The target is a transcriptional regulator from Lactiplantibacillus.

Target sequence: MKGELVVKSELNKSALAYLDDLYGEYRHLNNIIASTKIALATDYNHEVDENTSGSKSNRISRPQETIMIRYDSSPKLEFYEKVKKGIEDSLLCMTNEQKYIFKLRYDSNDYYDWETVGDIAGEKFIGKPYSHSGIYKKRYKMLELLGKKIGFC

Starting minibinder sequence: SRLTEEERRRRSAFSRFFVRYFDLYLAAREGRLSEEERREYERKKEEAGELFFEMQRHNRAVEERLRREAQ

Predicted starting complex, target first:
Amino acid sequence: MKGELVVKSELNKSALAYLDDLYGEYRHLNNIIASTKIALATDYNHEVDENTSGSKSNRISRPQETIMIRYDSSPKLEFYEKVKKGIEDSLLCMTNEQKYIFKLRYDSNDYYDWETVGDIAGEKFIGKPYSHSGIYKKRYKMLELLGKKIGFC
Amino acid sequence: SRLTEEERRRRSAFSRFFVRYFDLYLAAREGRLSEEERREYERKKEEAGELFFEMQRHNRAVEERLRREAQ
């Protein structure tokens, strides 16, 4: 057993792949959250219509408070909001290079693989492709940042 | 370096195209393109698909050459 070697990285391949997928969902999160809120509000309006025979005016006059309680108690919505916040917090901590890589990888018309991201970002920032190990080290640091922000590591 | 000079030149040429194309894409999203830049972006957008596959094919061929020569 090599105890000195065990002190290294805490994230395995499965955790890294999951974090990569979470960043990849970022550009869809605002739409997913908005759609989820609309679905919850539609269910509330249907439920209110069914339940408000004699006191409809009272329940109708306070729909925002009831809708906010539905939002707060939705595990699905809570998850999306937590992930969105974690990603936004990560972006605030990123260097300009990391933000460029983020946009290439996760927020472009094409889904560039990491080797291609390394070629393009390397050309932009140092005038030549990053090495394979170089871009994968940068990938690790960006994924680790998200992992720390969402309590994954 | 393990790349020949020709291979390095070609890889850099592909990458320069995509740097410019991606910078135009970002500017387009933010509404910052001039009329001339918008025309350039549309031309590059139309070219980008074929060039992407050419770049991948080139990079794969280079990796295969390097693997073969390492034997």

All structures and binding effects described here are computed, so however plausible they seem, they are predictions and not measurements.

The first variant carries R8E, in the binder's first helix, and is predicted to improve binding. Neither the old arginine nor the new glutamate keeps a steady contact with the target, so the contacts do not explain the gain. This variant becomes the reference.

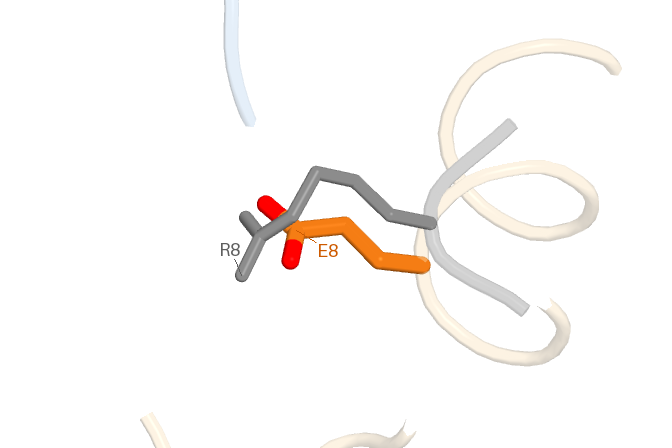
R8E is shown with no target residue near enough to draw; in the close-ups, old side chains are gray, new ones orange and target residues blue. Here and below, any dashes link polar atoms that lie close in one sampled model; the discussion ignores those that don't recur across predictions.

V19S, further along the same helix, is predicted to impair binding severely. The binder's Val19 nestles against the target's Ile120, Glu123 and Lys124. Serine makes no lasting contact there, and the binder adopts a different pose. A small polar group is probably a poor partner for isoleucine and the carbon stems of the two charged residues.

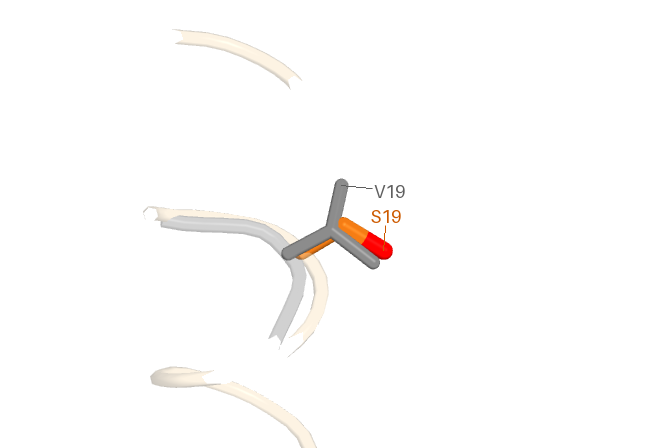
V19S is shown with the old binder laid onto the new pose and no target residue close enough to draw.

With F22V/D23F/Y25T, predicted binding is greatly impaired. In the reference, Phe22 lies against the target's Tyr100, Lys103, Leu104 and Ser108, while Asp23 hydrogen-bonds to Tyr100 and forms a salt bridge with Lys124. The binder's Tyr25 rests on Ser108 and Asn109 and hydrogen-bonds to the backbone of Asp107. The variant cannot be placed reliably on the target, and the blame cannot be assigned to any one mutation.

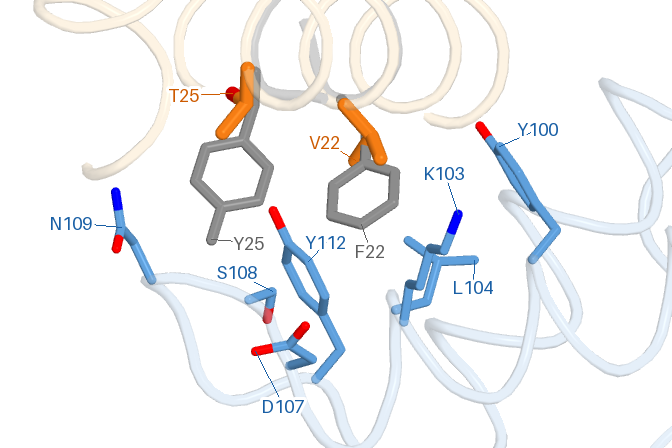
F22V and Y25T are laid onto the earlier pose, with target Tyr100, Lys103, Leu104, Asp107, Ser108, Asn109 and Tyr112.

S15A/F52M/E69D is predicted to improve binding greatly. In the first helix, Ala15 keeps serine's contact with the target's Glu123 and adds Asp119. In the second, Met52 keeps phenylalanine's contact with the target's Tyr112 and adds Thr116, while position 69 has no steady contact before or after. Elsewhere, the binder's Phe22 gains contact with Tyr112, Met55 gains Asp119, and Tyr25 now hydrogen-bonds to the backbone of Asn109.

Alanine favors helices and methionine is flexible, so the binder may settle more snugly, though the individual contributions cannot be separated. All three mutations join R8E in the new reference.

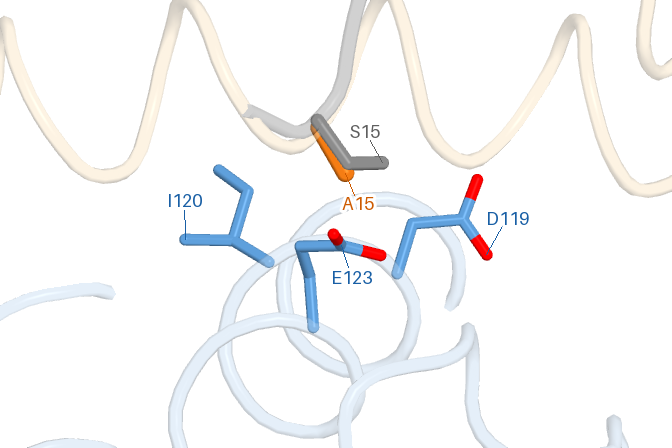
S15A is shown beside target Asp119, Ile120 and Glu123.

Predicted binding is impaired by Y25N. The binder's tyrosine covers the target loop at Ser108 and Asn109 and hydrogen-bonds to its backbone, whereas asparagine holds on to none of it. The binder's Phe22 also loses Ser108, suggesting that the larger side chain helps seat this stretch of helix.

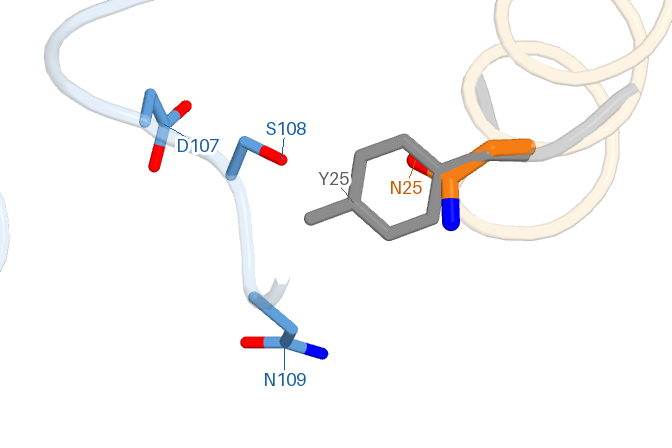
Y25N is shown with target Asp107, Ser108 and Asn109.

F22D is expected to impair binding sharply. The binder's Phe22 sits among the target's Tyr100, Lys103, Leu104, Ser108 and Tyr112, and with aspartate no dependable pose emerges. Losing the ring and placing a charge in these largely nonpolar surroundings are both likely to be costly.

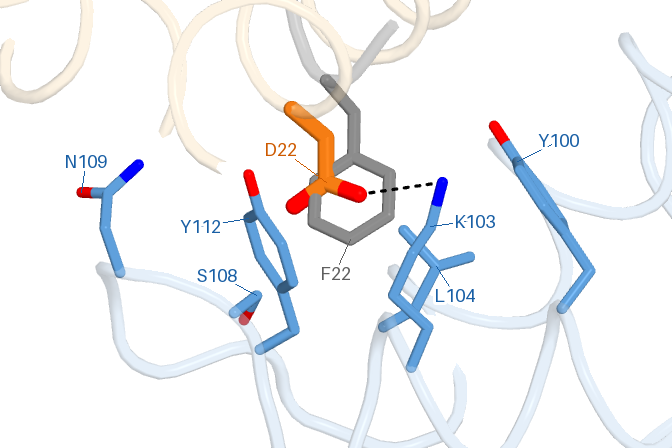
F22D is shown among target Tyr100, Lys103, Leu104, Ser108, Asn109 and Tyr112.

E8L leaves predicted binding about the same, and Glu8 stays. In the current reference, this glutamate only grazes the target's Lys128. Leucine leans on the target's Pro129 instead, while the binder's Tyr25 loses its hydrogen bond to Asn109. Since leucine does about as well as glutamate, the earlier gain may owe more to removing arginine than to adding a negative charge.

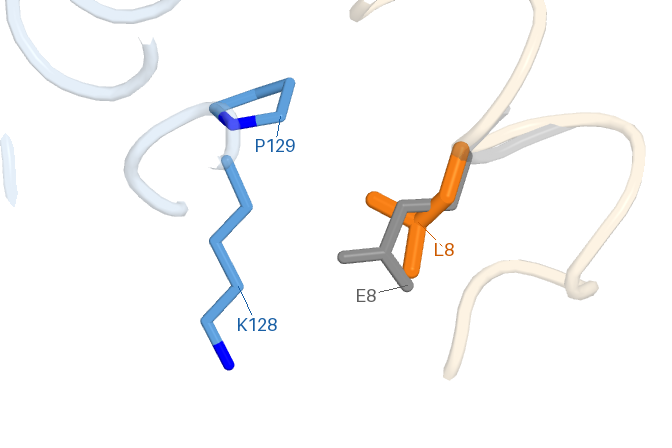
E8L is shown near target Lys128 and Pro129.

For V19A, the prediction is strongly impaired binding. Alanine still touches the target's Glu123 but, unlike valine, misses Ile120 and Lys124. The binder's Ser12 and Arg16 lose their polar bonds to Glu123 and Met52 loses Thr116, although Arg11 gains a hydrogen bond to the backbone of Tyr130. Nonpolar character alone seems insufficient: position 19 apparently needs valine's bulk as well.

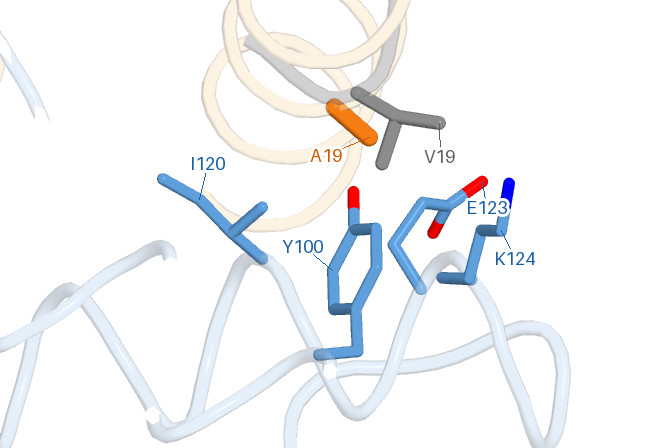
V19A is shown with target Tyr100, Ile120, Glu123 and Lys124.

V19S, now made in the updated reference, is again predicted to impair binding severely. Serine keeps none of valine's contacts, the pose shifts, and the binder's Ser12, Ala15 and Arg16 lose their respective hydrogen bond, packing and salt bridge with the target's Glu123. Val19 thus appears to support the neighboring contacts as well as its own.

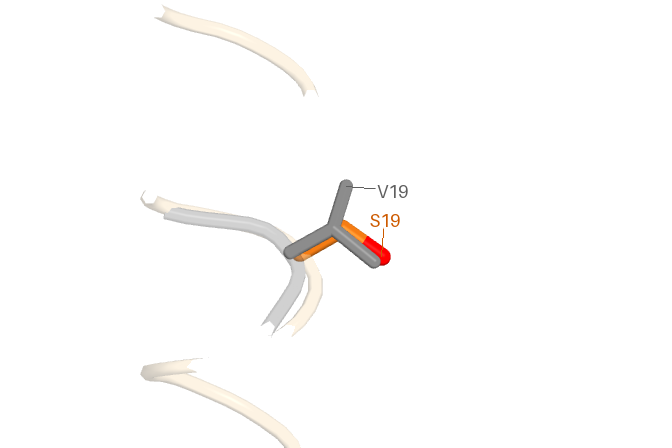
V19S is shown with the old binder laid onto the new pose, where no target residue is near enough to draw.

R29Q has little effect on predicted binding and is not kept. The binder's Arg29 forms a salt bridge with the target's Asp107 and a hydrogen bond to its backbone. Glutamine retains neither, and the bond from Tyr25 to the target's Asn109 also disappears. Ion pairs at an interface's edge often add little because water competes for both partners, which may be the case here.

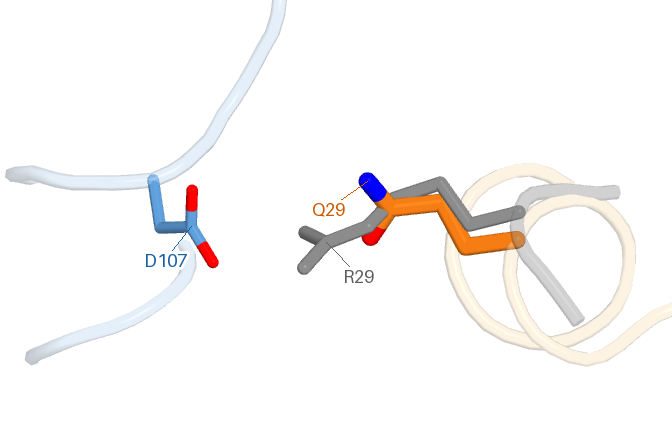
R29Q is shown beside target Asp107.

S12K is predicted to impair binding substantially. The binder's Ser12 hydrogen-bonds to the target's Glu123, whereas lysine lies along that glutamate and bonds to the backbone of Gly127. The binder also loses the Tyr25 bond to Asn109 and the Met55 contact with Asp119. Despite the opposite charges, no salt bridge forms with Glu123, and losing the original hydrogen bond may be part of the cost.

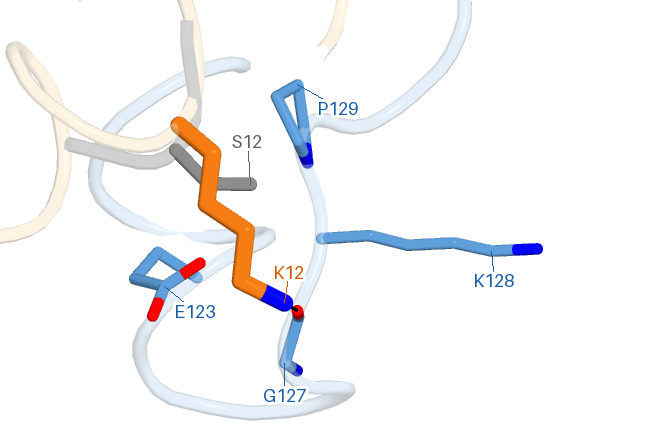
S12K is shown with target Glu123, Gly127, Lys128 and Pro129.

With S12H, predicted binding is essentially unchanged, so serine remains. Histidine preserves the hydrogen bond to the target's Glu123 and adds contact with Lys128, though the binder's Ala15 loses Asp119 and Tyr25 loses its bond to Asn109. Comparison with lysine suggests that bonding to Glu123 matters more here than being small.

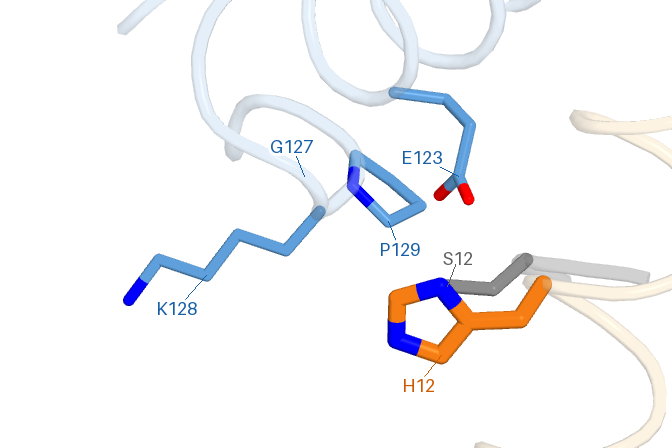
S12H is shown with target Glu123, Gly127, Lys128 and Pro129.

N59R, in the binder's second helix, is predicted to improve binding. Asparagine offers a hydrogen bond to the target's Asp119. Arginine forms salt bridges with Asp113 and Asp119, lies against Glu115 and hydrogen-bonds to Thr116, so its reach and positive charge seem well matched to this acidic patch. Elsewhere, the binder's Arg11 gains a bond to the backbone of Tyr130 and Leu26 gains contact with Tyr100, while Tyr25 bonds to the backbone of Asp107 in place of Asn109. N59R is carried into the reference.

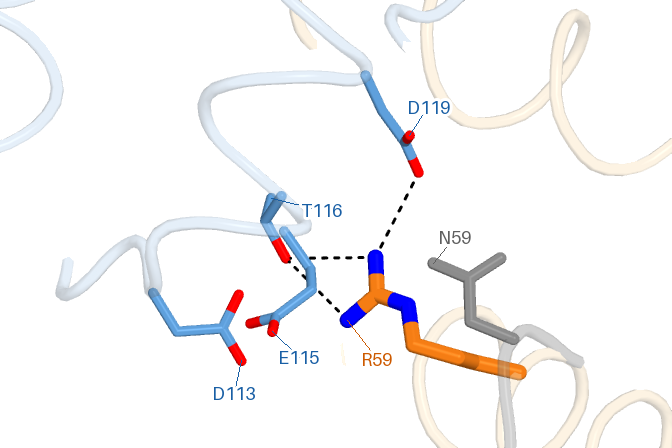
N59R is shown among target Asp113, Glu115, Thr116 and Asp119.

A large impairment of binding is predicted for D23L. The binder's Asp23 hydrogen-bonds to the target's Tyr100 and pairs with Lys124. Leucine is similar in size but can do neither, and the variant's placement on the target becomes uncertain. These polar bonds, close to the packing of the binder's Val19 and Phe22, may help fix the helix in position.

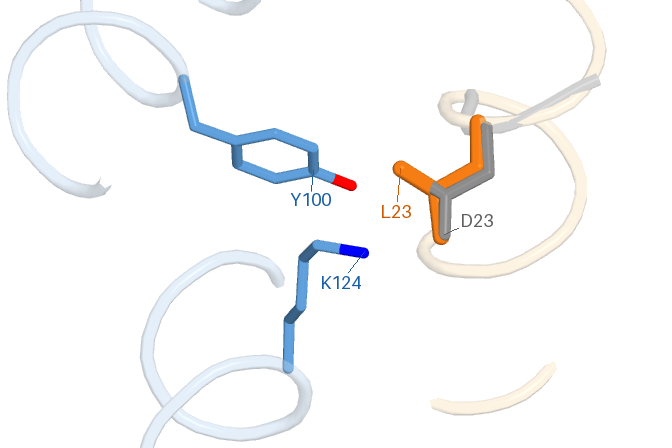
D23L is laid onto the earlier pose, with target Tyr100 and Lys124.

F22W is predicted to impair binding. Tryptophan retains phenylalanine's contacts with the target's Tyr100, Lys103, Leu104 and Ser108 but loses Tyr112. Nearby, the binder's Asp23 loses its hydrogen bond to Tyr100, Leu26 loses contact with the same residue, and Tyr25 no longer rests on Asn109. The site seems to suit an aromatic ring of phenylalanine's size, with a larger one disturbing its neighbors.

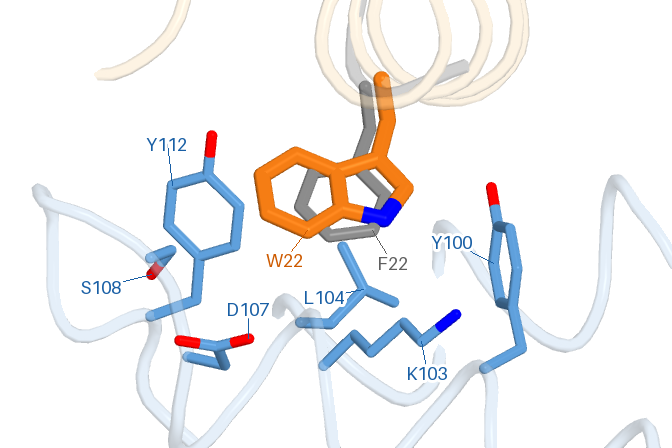
F22W is shown among target Tyr100, Lys103, Leu104, Asp107, Ser108 and Tyr112.

Y25F makes no appreciable difference to predicted binding, and the reference keeps tyrosine. Phenylalanine still covers the target's Ser108 and Asn109 but lacks the hydroxyl to bond with the backbone of Asp107. Set beside Y25N, this suggests that the ring does the useful work.

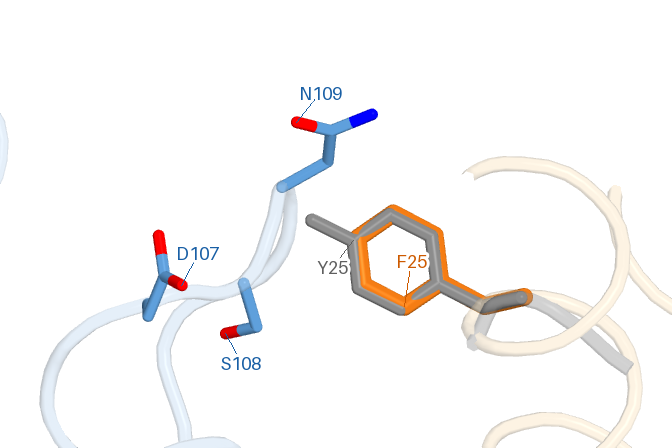
Y25F is shown with target Asp107, Ser108 and Asn109.

Predicted binding also holds steady with R11K, which is not adopted. Like the binder's arginine, lysine lies against the target's Asp119 and Pro129 and forms a salt bridge with Asp119. Only the hydrogen bond to the backbone of Tyr130 is lost, so either long, positive side chain seems adequate.

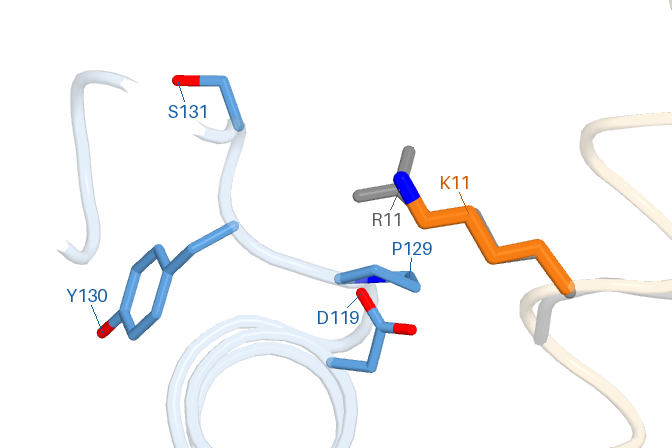
R11K is shown with target Asp119, Pro129, Tyr130 and Ser131.

F18P is expected to impair binding severely. The binder's Phe18 contacts the target's Tyr112 and Ile120; proline keeps only Ile120, and the binder's Arg11 loses its packing against Asp119. Proline also lacks the backbone NH that a helix needs, so the cost may reflect both the missing aromatic ring and a strained first helix.

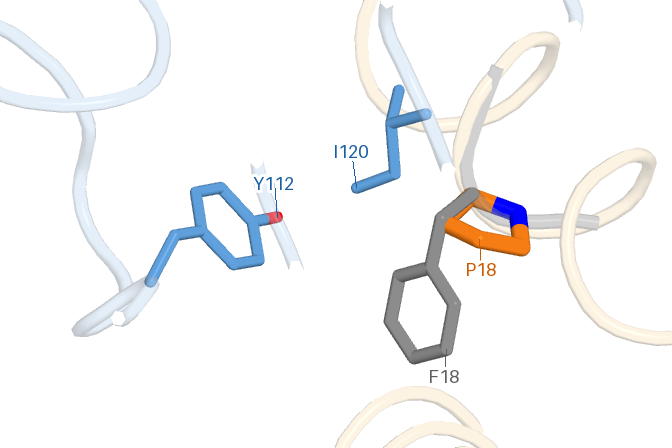
F18P is shown beside target Tyr112 and Ile120.

Y25R is predicted to impair binding. Arginine forms a salt bridge with the target's Asp110 but gives up tyrosine's contacts with Asp107, Ser108 and Asn109. The binder's Phe22 also loses Ser108, and Leu26 loses Tyr100. The new ion pair apparently cannot replace a ring lying across the loop, so Tyr25 stays.

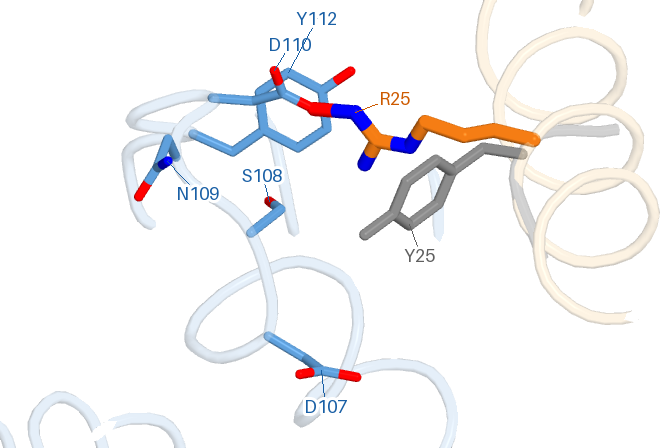
Y25R is shown with target Asp107, Ser108, Asn109, Asp110 and Tyr112.

The best design overall carries R8E/S15A/F52M/N59R/E69D. Its interface is modelled with confidence, and it is predicted to bind far better than the starting design.

Final sequence: SRLTEEEERRRSAFARFFVRYFDLYLAAREGRLSEEERREYERKKEEAGELMFEMQRHRRAVEERLRRDAQ

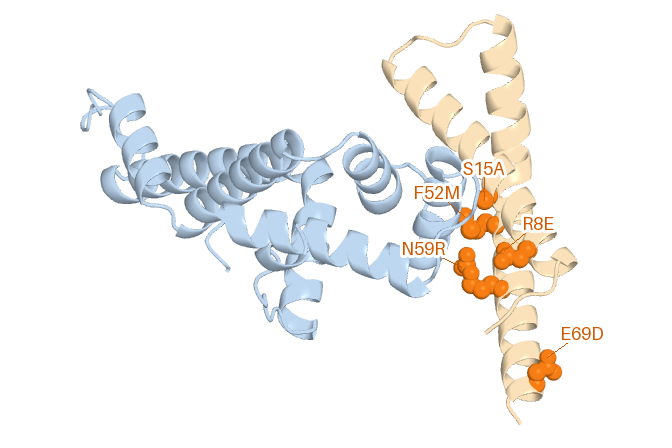
The final complex has the target in pale blue, the binder in pale orange, and side chains that differ from the start as orange spheres.

For this target, the predictions favor a binder whose first helix presents well-fitted nonpolar side chains: Phe18 against the target's Tyr112 and Ile120, Val19 against Ile120, Glu123 and Lys124, and Phe22 among Tyr100, Lys103, Leu104, Ser108 and Tyr112. Binder position 25 does best with an aromatic ring, tyrosine or phenylalanine, over the target's Ser108 and Asn109.

Around this core, they favor specific polar partners: Asp23 for the target's Tyr100 and Lys124, serine or histidine at position 12 for Glu123, and Arg59 for the acidic patch at Asp113 and Asp119. Ala15 and Met52 add packing, though their predicted benefit is seen only jointly, together with Asp69. Other binder positions look more forgiving: 11 accepts arginine or lysine, 29 tolerates glutamine, and 8 takes glutamate or leucine in place of the starting arginine.

The predictions argue against proline at binder position 18, a smaller or polar residue at 19, aspartate or tryptophan at 22, leucine at 23, asparagine or arginine at 25, and lysine at 12. Added charge looks most useful where it meets a cluster of partners and leaves the core packing intact.